The target is a VapC family toxin from a type II toxin-antitoxin system of Leptospira.

Target sequence: MILIDTHIWIWWVSGSEQLKLSEKRELDKLLEPPCIVAVSLWELSLLFQLERISFKIPIFEWLELATNPSLVRILDCTPEIAKELIKLPKAMHRDPADRLILATAKANDLVLMTRDKNLDRLCKMNSLRIQNL

Starting antibody Fv, numbered sequentially along each chain: VH: QVQLVQSGAEVKKPGSSVKVSCKASGGTLSDYPISWVRQAPGQGLEWMGGIFPSDGSANYAQKFQGRVTITADESTSTAYMELSSLRSEDTAVYYCARPLEGGFLSFYALDVWGQGTLVTVSS VL: AIRMTQSPSSVSASVGDRVTITCRASQGGILLLAWYQQKPGRAPKLLISTDNSLHSGVPSRFSGGGSGRGFTLTISSLQLEDFATYYCQQRLYSRITFGQGTKVEIK

This is the structural model for those sequences.
Amino acid sequence: MILIDTHIWIWWVSGSEQLKLSEKRELDKLLEPPCIVAVSLWELSLLFQLERISFKIPIFEWLELATNPSLVRILDCTPEIAKELIKLPKAMHRDPADRLILATAKANDLVLMTRDKNLDRLCKMNSLRIQNL
Amino acid sequence: QVQLVQSGAEVKKPGSSVKVSCKASGGTLSDYPISWVRQAPGQGLEWMGGIFPSDGSANYAQKFQGRVTITADESTSTAYMELSSLRSEDTAVYYCARPLEGGFLSFYALDVWGQGTLVTVSS
Amino acid sequence: AIRMTQSPSSVSASVGDRVTITCRASQGGILLLAWYQQKPGRAPKLLISTDNSLHSGVPSRFSGGGSGRGFTLTISSLQLEDFATYYCQQRLYSRITFGQGTKVEIK
């Protein structure tokens, strides 16, 4: 089961050229929806309000389509995820979304797909990732 | 600019098999899945199955389970659909199709269609 | 297996009429649909993508939408070239399902 970060989710759904062909193929083949963390919804709303992303369709329509249960599974924060948050090293950056994504992957034994070098580095210790080619 | 060119019409006897080809030109086959869709005379569109040419992963509609085999040859940019144990109700036009390039969930919609291959099953 | 049901099965209409076609899945709501037009002897042509956007070269009189009654394709002012059969299509992961079609005929 694969957990994708916020940018991978946005790029995949939107058909962005920023998504690598190898990443697109892996996601398009899935027989079950990849997961996103609920915090990815917050990140999307923030990126949109700050005008750091835009879409060809209205944002409310985009959001409804991009969160379709047949497309992605949204994972909420649980006590198990909170326990994994507590275990994260204090030296880790204070980005709350990155911390939640990593803790969710650990608590649910998910393979994380990400372009974030900090997340990639931290995952080397405990999690499997999809190779980017 | 990608085009899908299919093999010619065929007439087959019941109980036999047919193998229809679908060649991509003006692009590569390996970047996208290929779907096979048929249409009996006066009837609607019916998805038969599809393939991811990059690794040969195929999926079939349950109705055709055990009778359809979909393959691809990346070196020739050609996909194939073979239907066995033919019956008169398999008389149809068979299409190959490939998804949109880019855009919102472009993988989910079929943009490029082959010209169709009429397969007639009669004794 | 998920069925796609279109309504109506056929419609008889005149040039200038507004035509609405609906599509529903047999299980749950459908949120990710594409729409196709097919004329006799021709391959289907994509009209509306899964984000309800018009495919390239499709006239603006075509529009897609969703409601509590299902998803719709609307032709705001029917033209002679619009007499055809229309299909909705859902994709669930690697699987595709088409509606049974709606034939739009000249009155």
């Amino acid at each position: 089961m694969i957990l994708i970060d916020t940018h991978i989710w946005i790029w995949w759904v939107s058909g962005s050229e920023q998504l690598k062909l190898s990443e697109k193929r892996e996601l398009d083949k899935l027989l079950e929806p990849p997961c996103i963390v609920a915090v990815s919804l917050w990140e999307l709303s923030l990126l949109f309000q700050l005008e750091r992303i835009s879409f060809k369709i209205p944002i409310f329509e985009w959001l409804e389509l991009a969160t379709n249960p047949s497309l992605v599974r949204i994972l909420d924060c649980t006590p198990e995820i909170a326990k994994e948050l507590i275990k994260l090293p204090k030296a880790m950056h204070r980005d709350p979304a990155d911390r939640l994504i990593l803790a969710t992957a650990k608590a649910n034994d998910l393979v994380l797909m990400t372009r974030d070098k900090n997340l990639d580095r931290l995952c080397k210790m405990n999690s499997l990732r999809i190779q980017n080619l | 600019q990608v085009q899908l060119v299919q093999s010619g019409a065929e007439v087959k006897k019941p109980g036999s098999s047919v193998k229809v080809s679908c060649k991509a030109s003006g692009g590569t086959l390996s970047d996208y899945p290929i779907s096979w869709v048929r249409q009996a005379p006066g009837q609607g569109l019916e998805w038969m199955g599809g393939i991811f040419p990059s690794d040969g992963s195929a999926n079939y509609a349950q109705k055709f389970q055990g009778r359809v085999t979909i393959t691809a040859d990346e070196s020739t940019s050609t996909a194939y659909m073979e239907l066995s144990s033919l019956r008169s109700e398999d008389t149809a036009v068979y299409y190959c199709a490939r998804p949109l390039e880019g855009g919102f969930l472009s993988f989910y919609a079929l943009d490029v269609w082959g010209q169709g291959t009429l397969v007639t099953v009669s004794s | 297996a998920i069925r796609m049901t279109q309504s109506p099965s056929s419609v008889s209409a005149s040039v200038g009429d507004r035509v609405t076609i609906t599509c529903r899945a047999s299980q749950g709501g459908i949120l990710l649909l594409a729409w196709y037009q097919q004329k006799p002897g021709r391959a289907p042509k994509l009209l509306i993508s899964t984000d309800n956007s018009l495919h390239s070269g499709v006239p603006s009189r075509f529009s897609g939408g969703g409601s509590g009654r299902g998803f719709t394709l609307t032709i705001s002012s029917l033209q002679l070239e619009d007499f055809a059969t229309y299909y909705c299509q859902q994709r669930l992961y690697s699987r595709i399902t088409f509606g049974q079609g709606t034939k739009v005929e000249i009155k």

All structures and binding effects described here are computed, and nothing has been measured.

## Round 1: VH G103D

VH G103, in CDR-H3, lightly brushes target V13, S14 and G15. With aspartate in its place, computed binding goes down sharply, and the starting design remains the baseline. The variant cannot be placed reliably on the target. Glycine probably lets the loop lie close to this uncharged stretch, where a carboxylate would lack room and a partner.

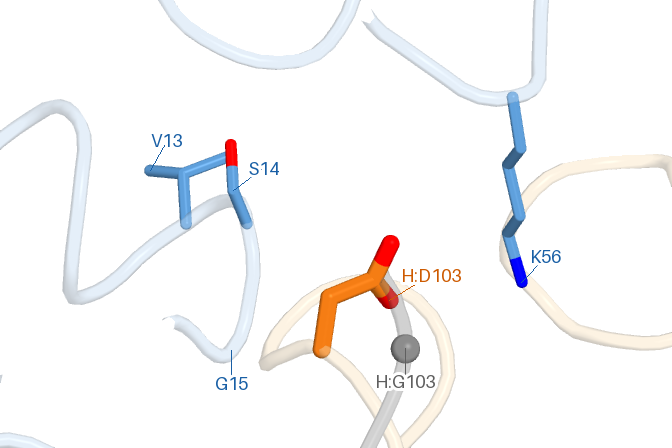
VH G103D beside target V13, S14, G15 and K56, with the old side chain gray, the new one orange and target residues blue. Dashes in these pictures mark polar contacts in a single prediction; a bond that most other predictions lack is treated as absent in the text.

## Round 2: VH F104E

VH F104, also in CDR-H3, rests against target V13, W62 and L65. The edit is expected to hurt and is dropped. No dependable binding geometry emerges, but the likely cost is pressing a charge against a hydrophobic patch.

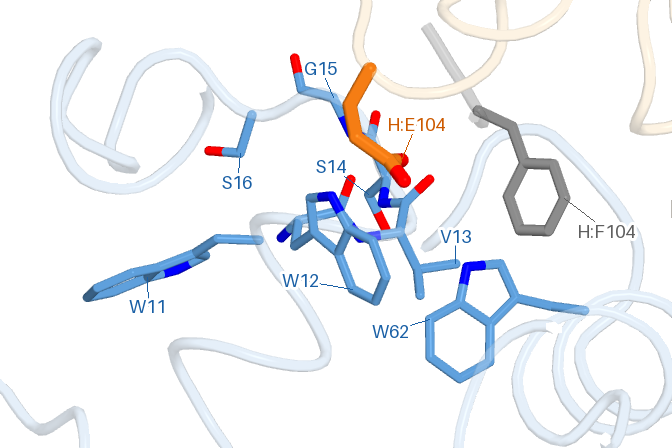
VH F104E laid onto the baseline pose, near target W11 to S16 and W62.

## Round 3: VH G102N + VL I30W + VL Y93F

VH G102 in CDR-H3 grazes target G15, and VL I30 in CDR-L1 has no consistent contact. VL Y93 in CDR-L3 lies against target L31, E32, P33 and S70. Predicted affinity is higher, and all three edits enter the baseline.

VH N102 still only grazes G15, while VL W30 forms a backbone hydrogen bond to target N68. VL F93 meets target L30, E32, P33, P34 and S70, a leucine- and proline-rich surface that may suit a ring without a hydroxyl. VH S54 and S57 also gain hydrogen bonds to target R25 and K29, respectively. No single edit can be credited.

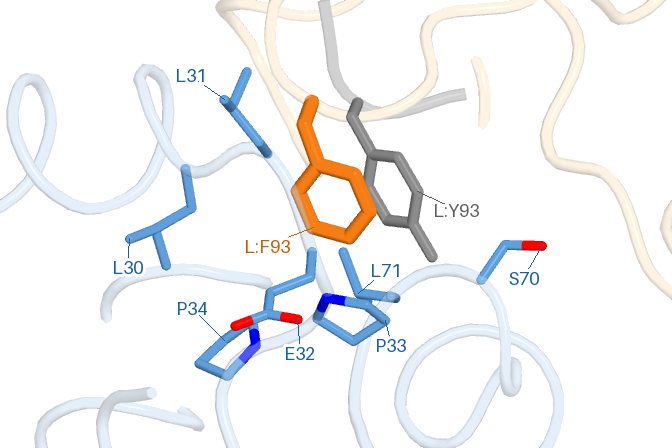
VL Y93F with target L30 to P34, S70 and L71.

## Round 4: VH F52Y

The ring of VH F52, in CDR-H2, sits against target R25, D28 and K29. With tyrosine, the modelled interaction gets stronger, and the baseline takes the edit. The ring keeps those contacts and adds a hydrogen bond to D28. A hydroxyl plausibly suits this charged helix because it supplies a donor without sacrificing packing.

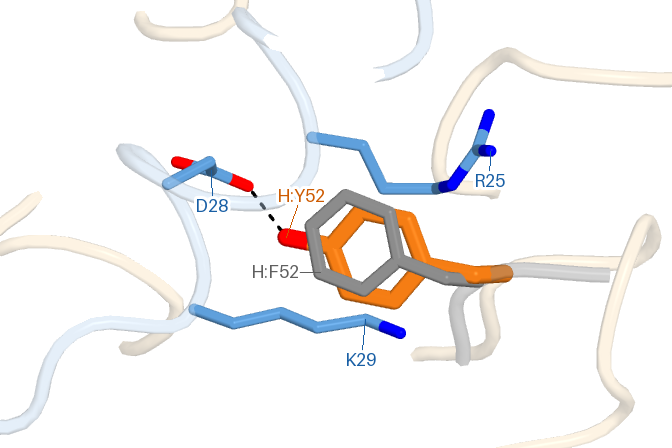
VH F52Y with target R25, D28 and K29.

## Round 5: VH E101T + VH L105N + VL S94I

In CDR-H3, VH E101 just reaches target K24, while VH L105 nestles against target V13 and L71 and shares a backbone hydrogen bond with V13. VL S94 in CDR-L3 skims target D28. Predicted binding is reduced, so the baseline stands.

VH T101 makes no lasting contact, and VL I94 meets target K29 and L31. VH N105 keeps the backbone bond but loses the hydrophobic packing. That loss may contribute, though the edits' effects cannot be separated.

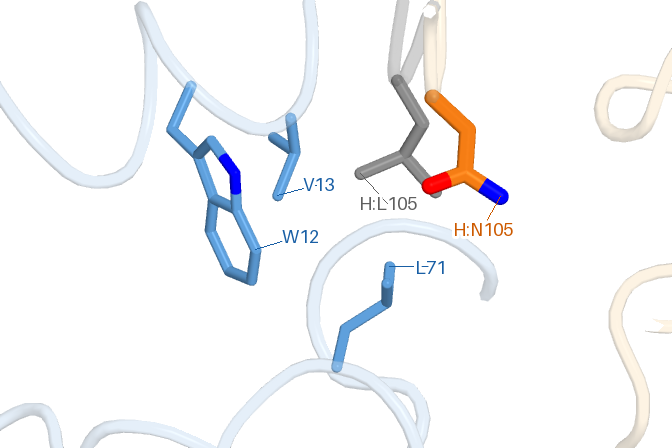
VH L105N with target W12, V13 and L71.

## Round 6: VH Y52N

VH Y52 spans target R25, D28 and K29 and hydrogen-bonds to D28. Predicted affinity is much lower with asparagine, and tyrosine stays. VH N52 touches only K29. Although polar, it seems too short to replace either the ring's broad contact or the hydroxyl's bond.

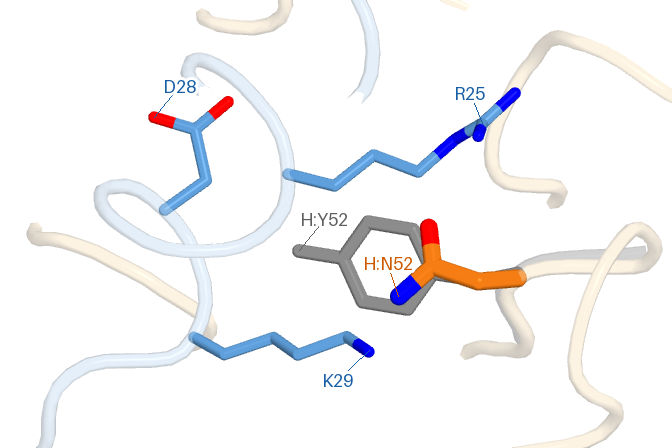
VH Y52N with target R25, D28 and K29.

## Round 7: VH G103S

VH G103 still makes only glancing contact with target V13, S14 and G15. Computed binding goes down, and the edit is not kept. Serine brushes target S14, G15 and K56, while VH D31 loses its contact with target L21 and its salt bridge to R25. Even a small neutral side chain appears to disturb the fit, suggesting that glycine's size or backbone freedom matters.

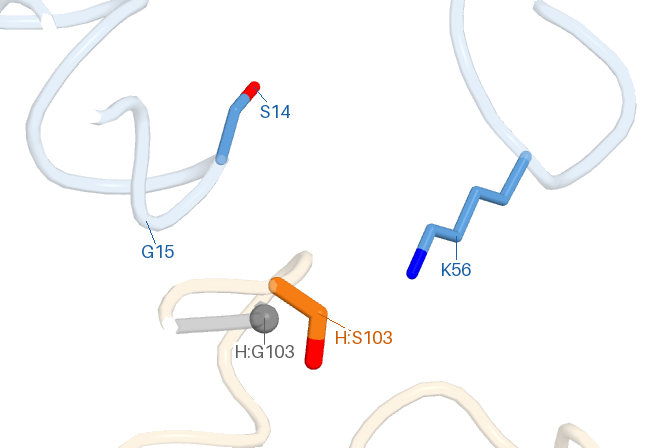
VH G103S with target S14, G15 and K56.

## Round 8: VH S57R + VH G103D + VL L92Y

VH S57 in CDR-H2 hydrogen-bonds to target K29, VH G103 skims target V13 to G15, and VL L92 in CDR-L3 grazes target S70. The modelled interaction gets far weaker, leaving the baseline as it is. The complex has no well-defined arrangement. VH G103D was damaging alone in round 1 and could account for this, so little can be inferred about the other edits.

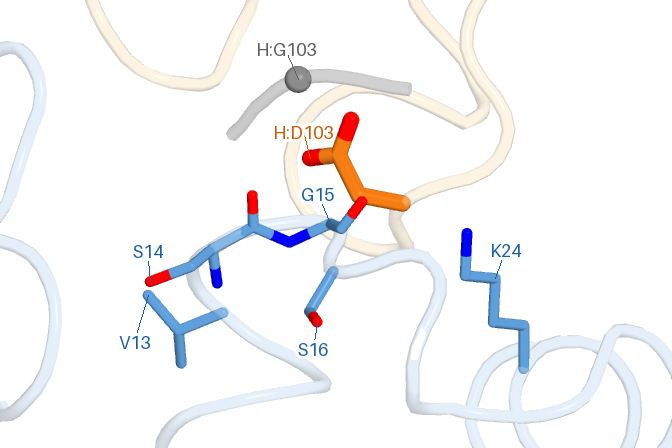
VH G103D laid onto the baseline pose, near target V13 to S16 and K24.

## Round 9: VH F104L

VH F104 contacts the hydrophobic side chains of target V13, W62 and L65. Predicted binding is improved by leucine, which joins the baseline. VH L104 keeps L65 and exchanges V13 and W62 for target S14 and I57. Together with round 2, this suggests that the site favors a nonpolar side chain but needs no ring. The smaller, branched shape may fit more easily.

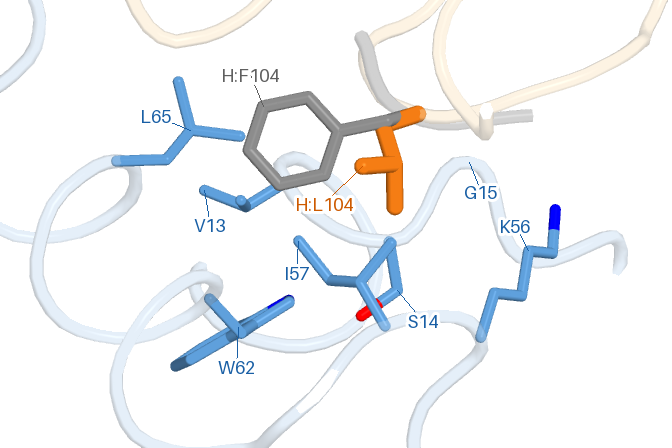
VH F104L with target V13 to G15, K56, I57, W62 and L65.

## Round 10: VH F107Y

VH F107, in CDR-H3, lies along a target helix, against L21, K24, R25 and D28. Adding a hydroxyl is expected to hurt badly, so phenylalanine is retained. VH Y107 holds no stable contact, and the salt bridge from VH E101 to target K24 disappears. The ring probably fits too snugly to accept a hydroxyl, unlike the one at VH 52.

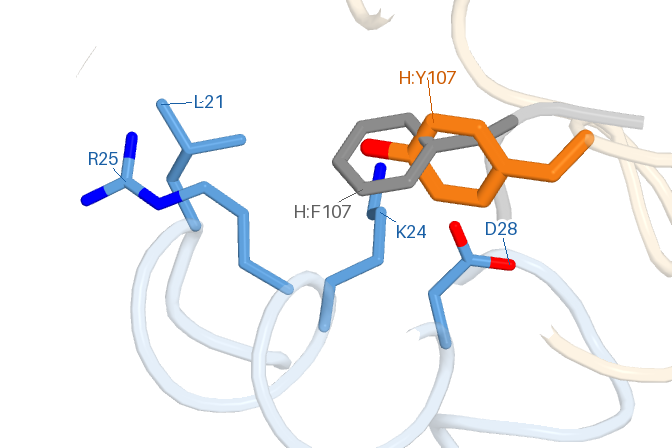
VH F107Y with target L21, K24, R25 and D28.

## Round 11: VH E101V

VH E101 now leans on target L21 and forms a salt bridge with target K24. Predicted binding is essentially unchanged with valine, and the baseline keeps glutamate. VH V101 preserves the L21 contact without the salt bridge. The charge pair may be worth little, as is common where water competes for both partners.

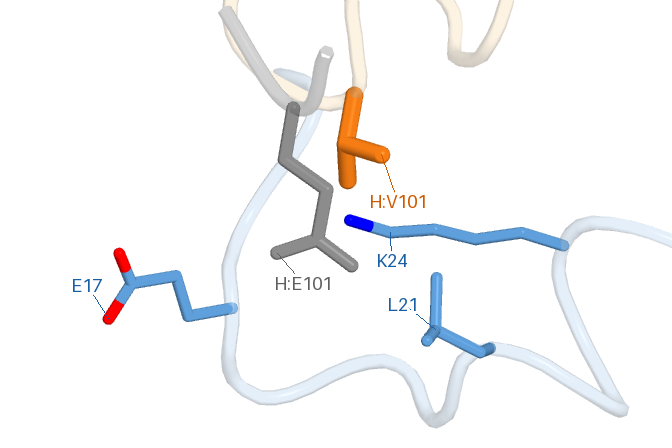
VH E101V with target E17, L21 and K24.

## Round 12: VH Y52N + VH E101W + VL S94R

VH Y52 covers target R25, D28 and K29, and VH E101 contacts target L21 and K24. VL S94 shares a backbone hydrogen bond with target D28. Computed binding goes down steeply, and none of the edits is adopted. The variant's position on the target is uncertain. VH Y52N was costly alone in round 6 and may be enough to explain this, leaving the other edits' effects unknown.

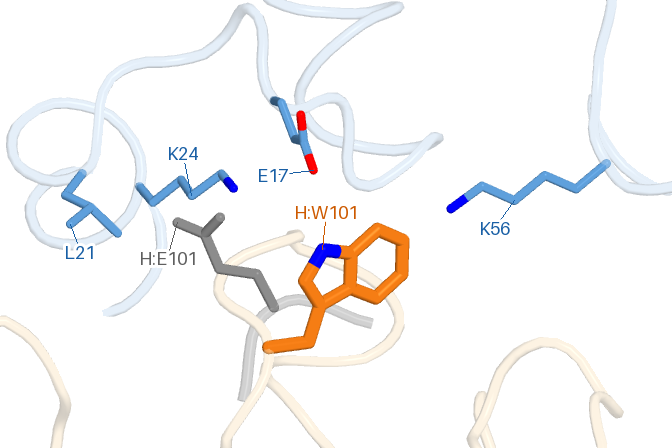
VH E101W laid onto the baseline pose, near target E17, L21, K24 and K56.

## Round 13: VH L105H

VH L105 sits against target W12, V13 and L71, with its backbone bond to V13. Predicted affinity is about the same with histidine, and the baseline does not change.

The binder shifts, however. VH H105 contacts and hydrogen-bonds to target E17, while VL W30 takes up W12 and L71 and VL L31 takes up V13. These replacements may offset the lost leucine, so the result does not show that histidine suits the original site.

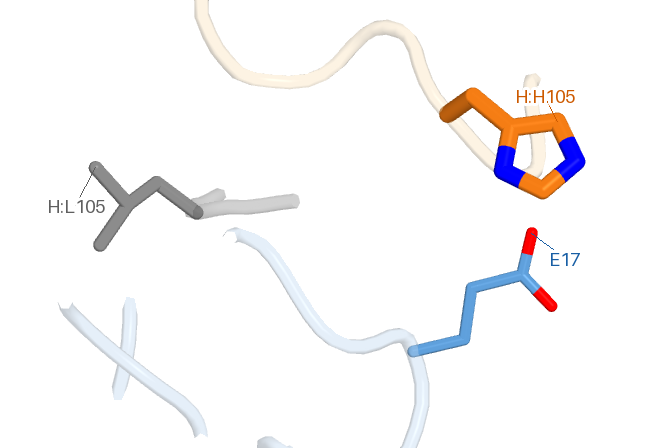
VH L105H near target E17, with the old binder laid onto the new pose.

## Round 14: VH G103E

VH G103 lies in light contact with target S14, G15 and K56. The modelled interaction gets much weaker, and the edit is discarded. Glutamate finds no steady partner despite the nearby lysine. VH L104 loses target S14, and VH E101 loses its salt bridge. As with aspartate and serine, the side chain seems to unsettle the loop's close approach.

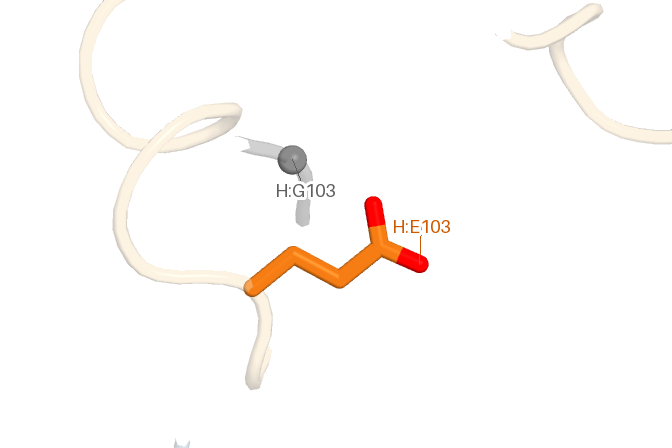
VH G103E, with the old binder laid onto the new pose and no target residue near enough to draw.

## The resulting design

The best design is the baseline from round 9, carrying VH F52Y + VH G102N + VH F104L + VL I30W + VL Y93F. Its predicted affinity is much higher than the starting design's, and its interface is modelled with confidence.

Final sequence: VH: QVQLVQSGAEVKKPGSSVKVSCKASGGTLSDYPISWVRQAPGQGLEWMGGIYPSDGSANYAQKFQGRVTITADESTSTAYMELSSLRSEDTAVYYCARPLENGLLSFYALDVWGQGTLVTVSS VL: AIRMTQSPSSVSASVGDRVTITCRASQGGWLLLAWYQQKPGRAPKLLISTDNSLHSGVPSRFSGGGSGRGFTLTISSLQLEDFATYYCQQRLFSRITFGQGTKVEIK

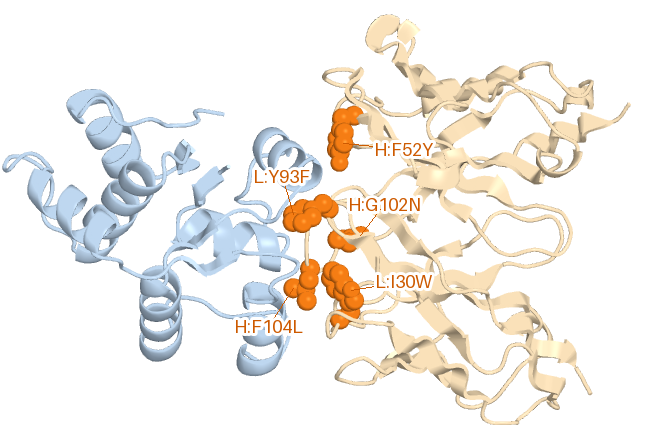
The whole final complex, with the target pale blue, the binder pale orange and side chains that differ from the start as orange spheres.

## What the target wants

Along the target helix bearing L21, K24, R25, D28 and K29, the predictions favor aromatic rings: tyrosine at VH 52, bonding to D28, and phenylalanine at VH 107. Salt bridges from VH D55 to target K29 and VL R91 to target D28 accompany them, while the one from VH E101 appears dispensable.

At the tip of CDR-H3, they favor glycine at VH 103 and leucine at VH 104, facing target I57 and L65. VH L105 covers target W12, V13 and L71, though histidine is tolerated in a shifted pose. VL F93 covers the target's L30 to P34 loop, but its benefit was never separated from that of VH N102 and VL W30.

The predictions argue against acidic residues or even serine at VH 103, glutamate at VH 104, a short polar replacement for the ring at VH 52, and a hydroxyl on the ring at VH 107.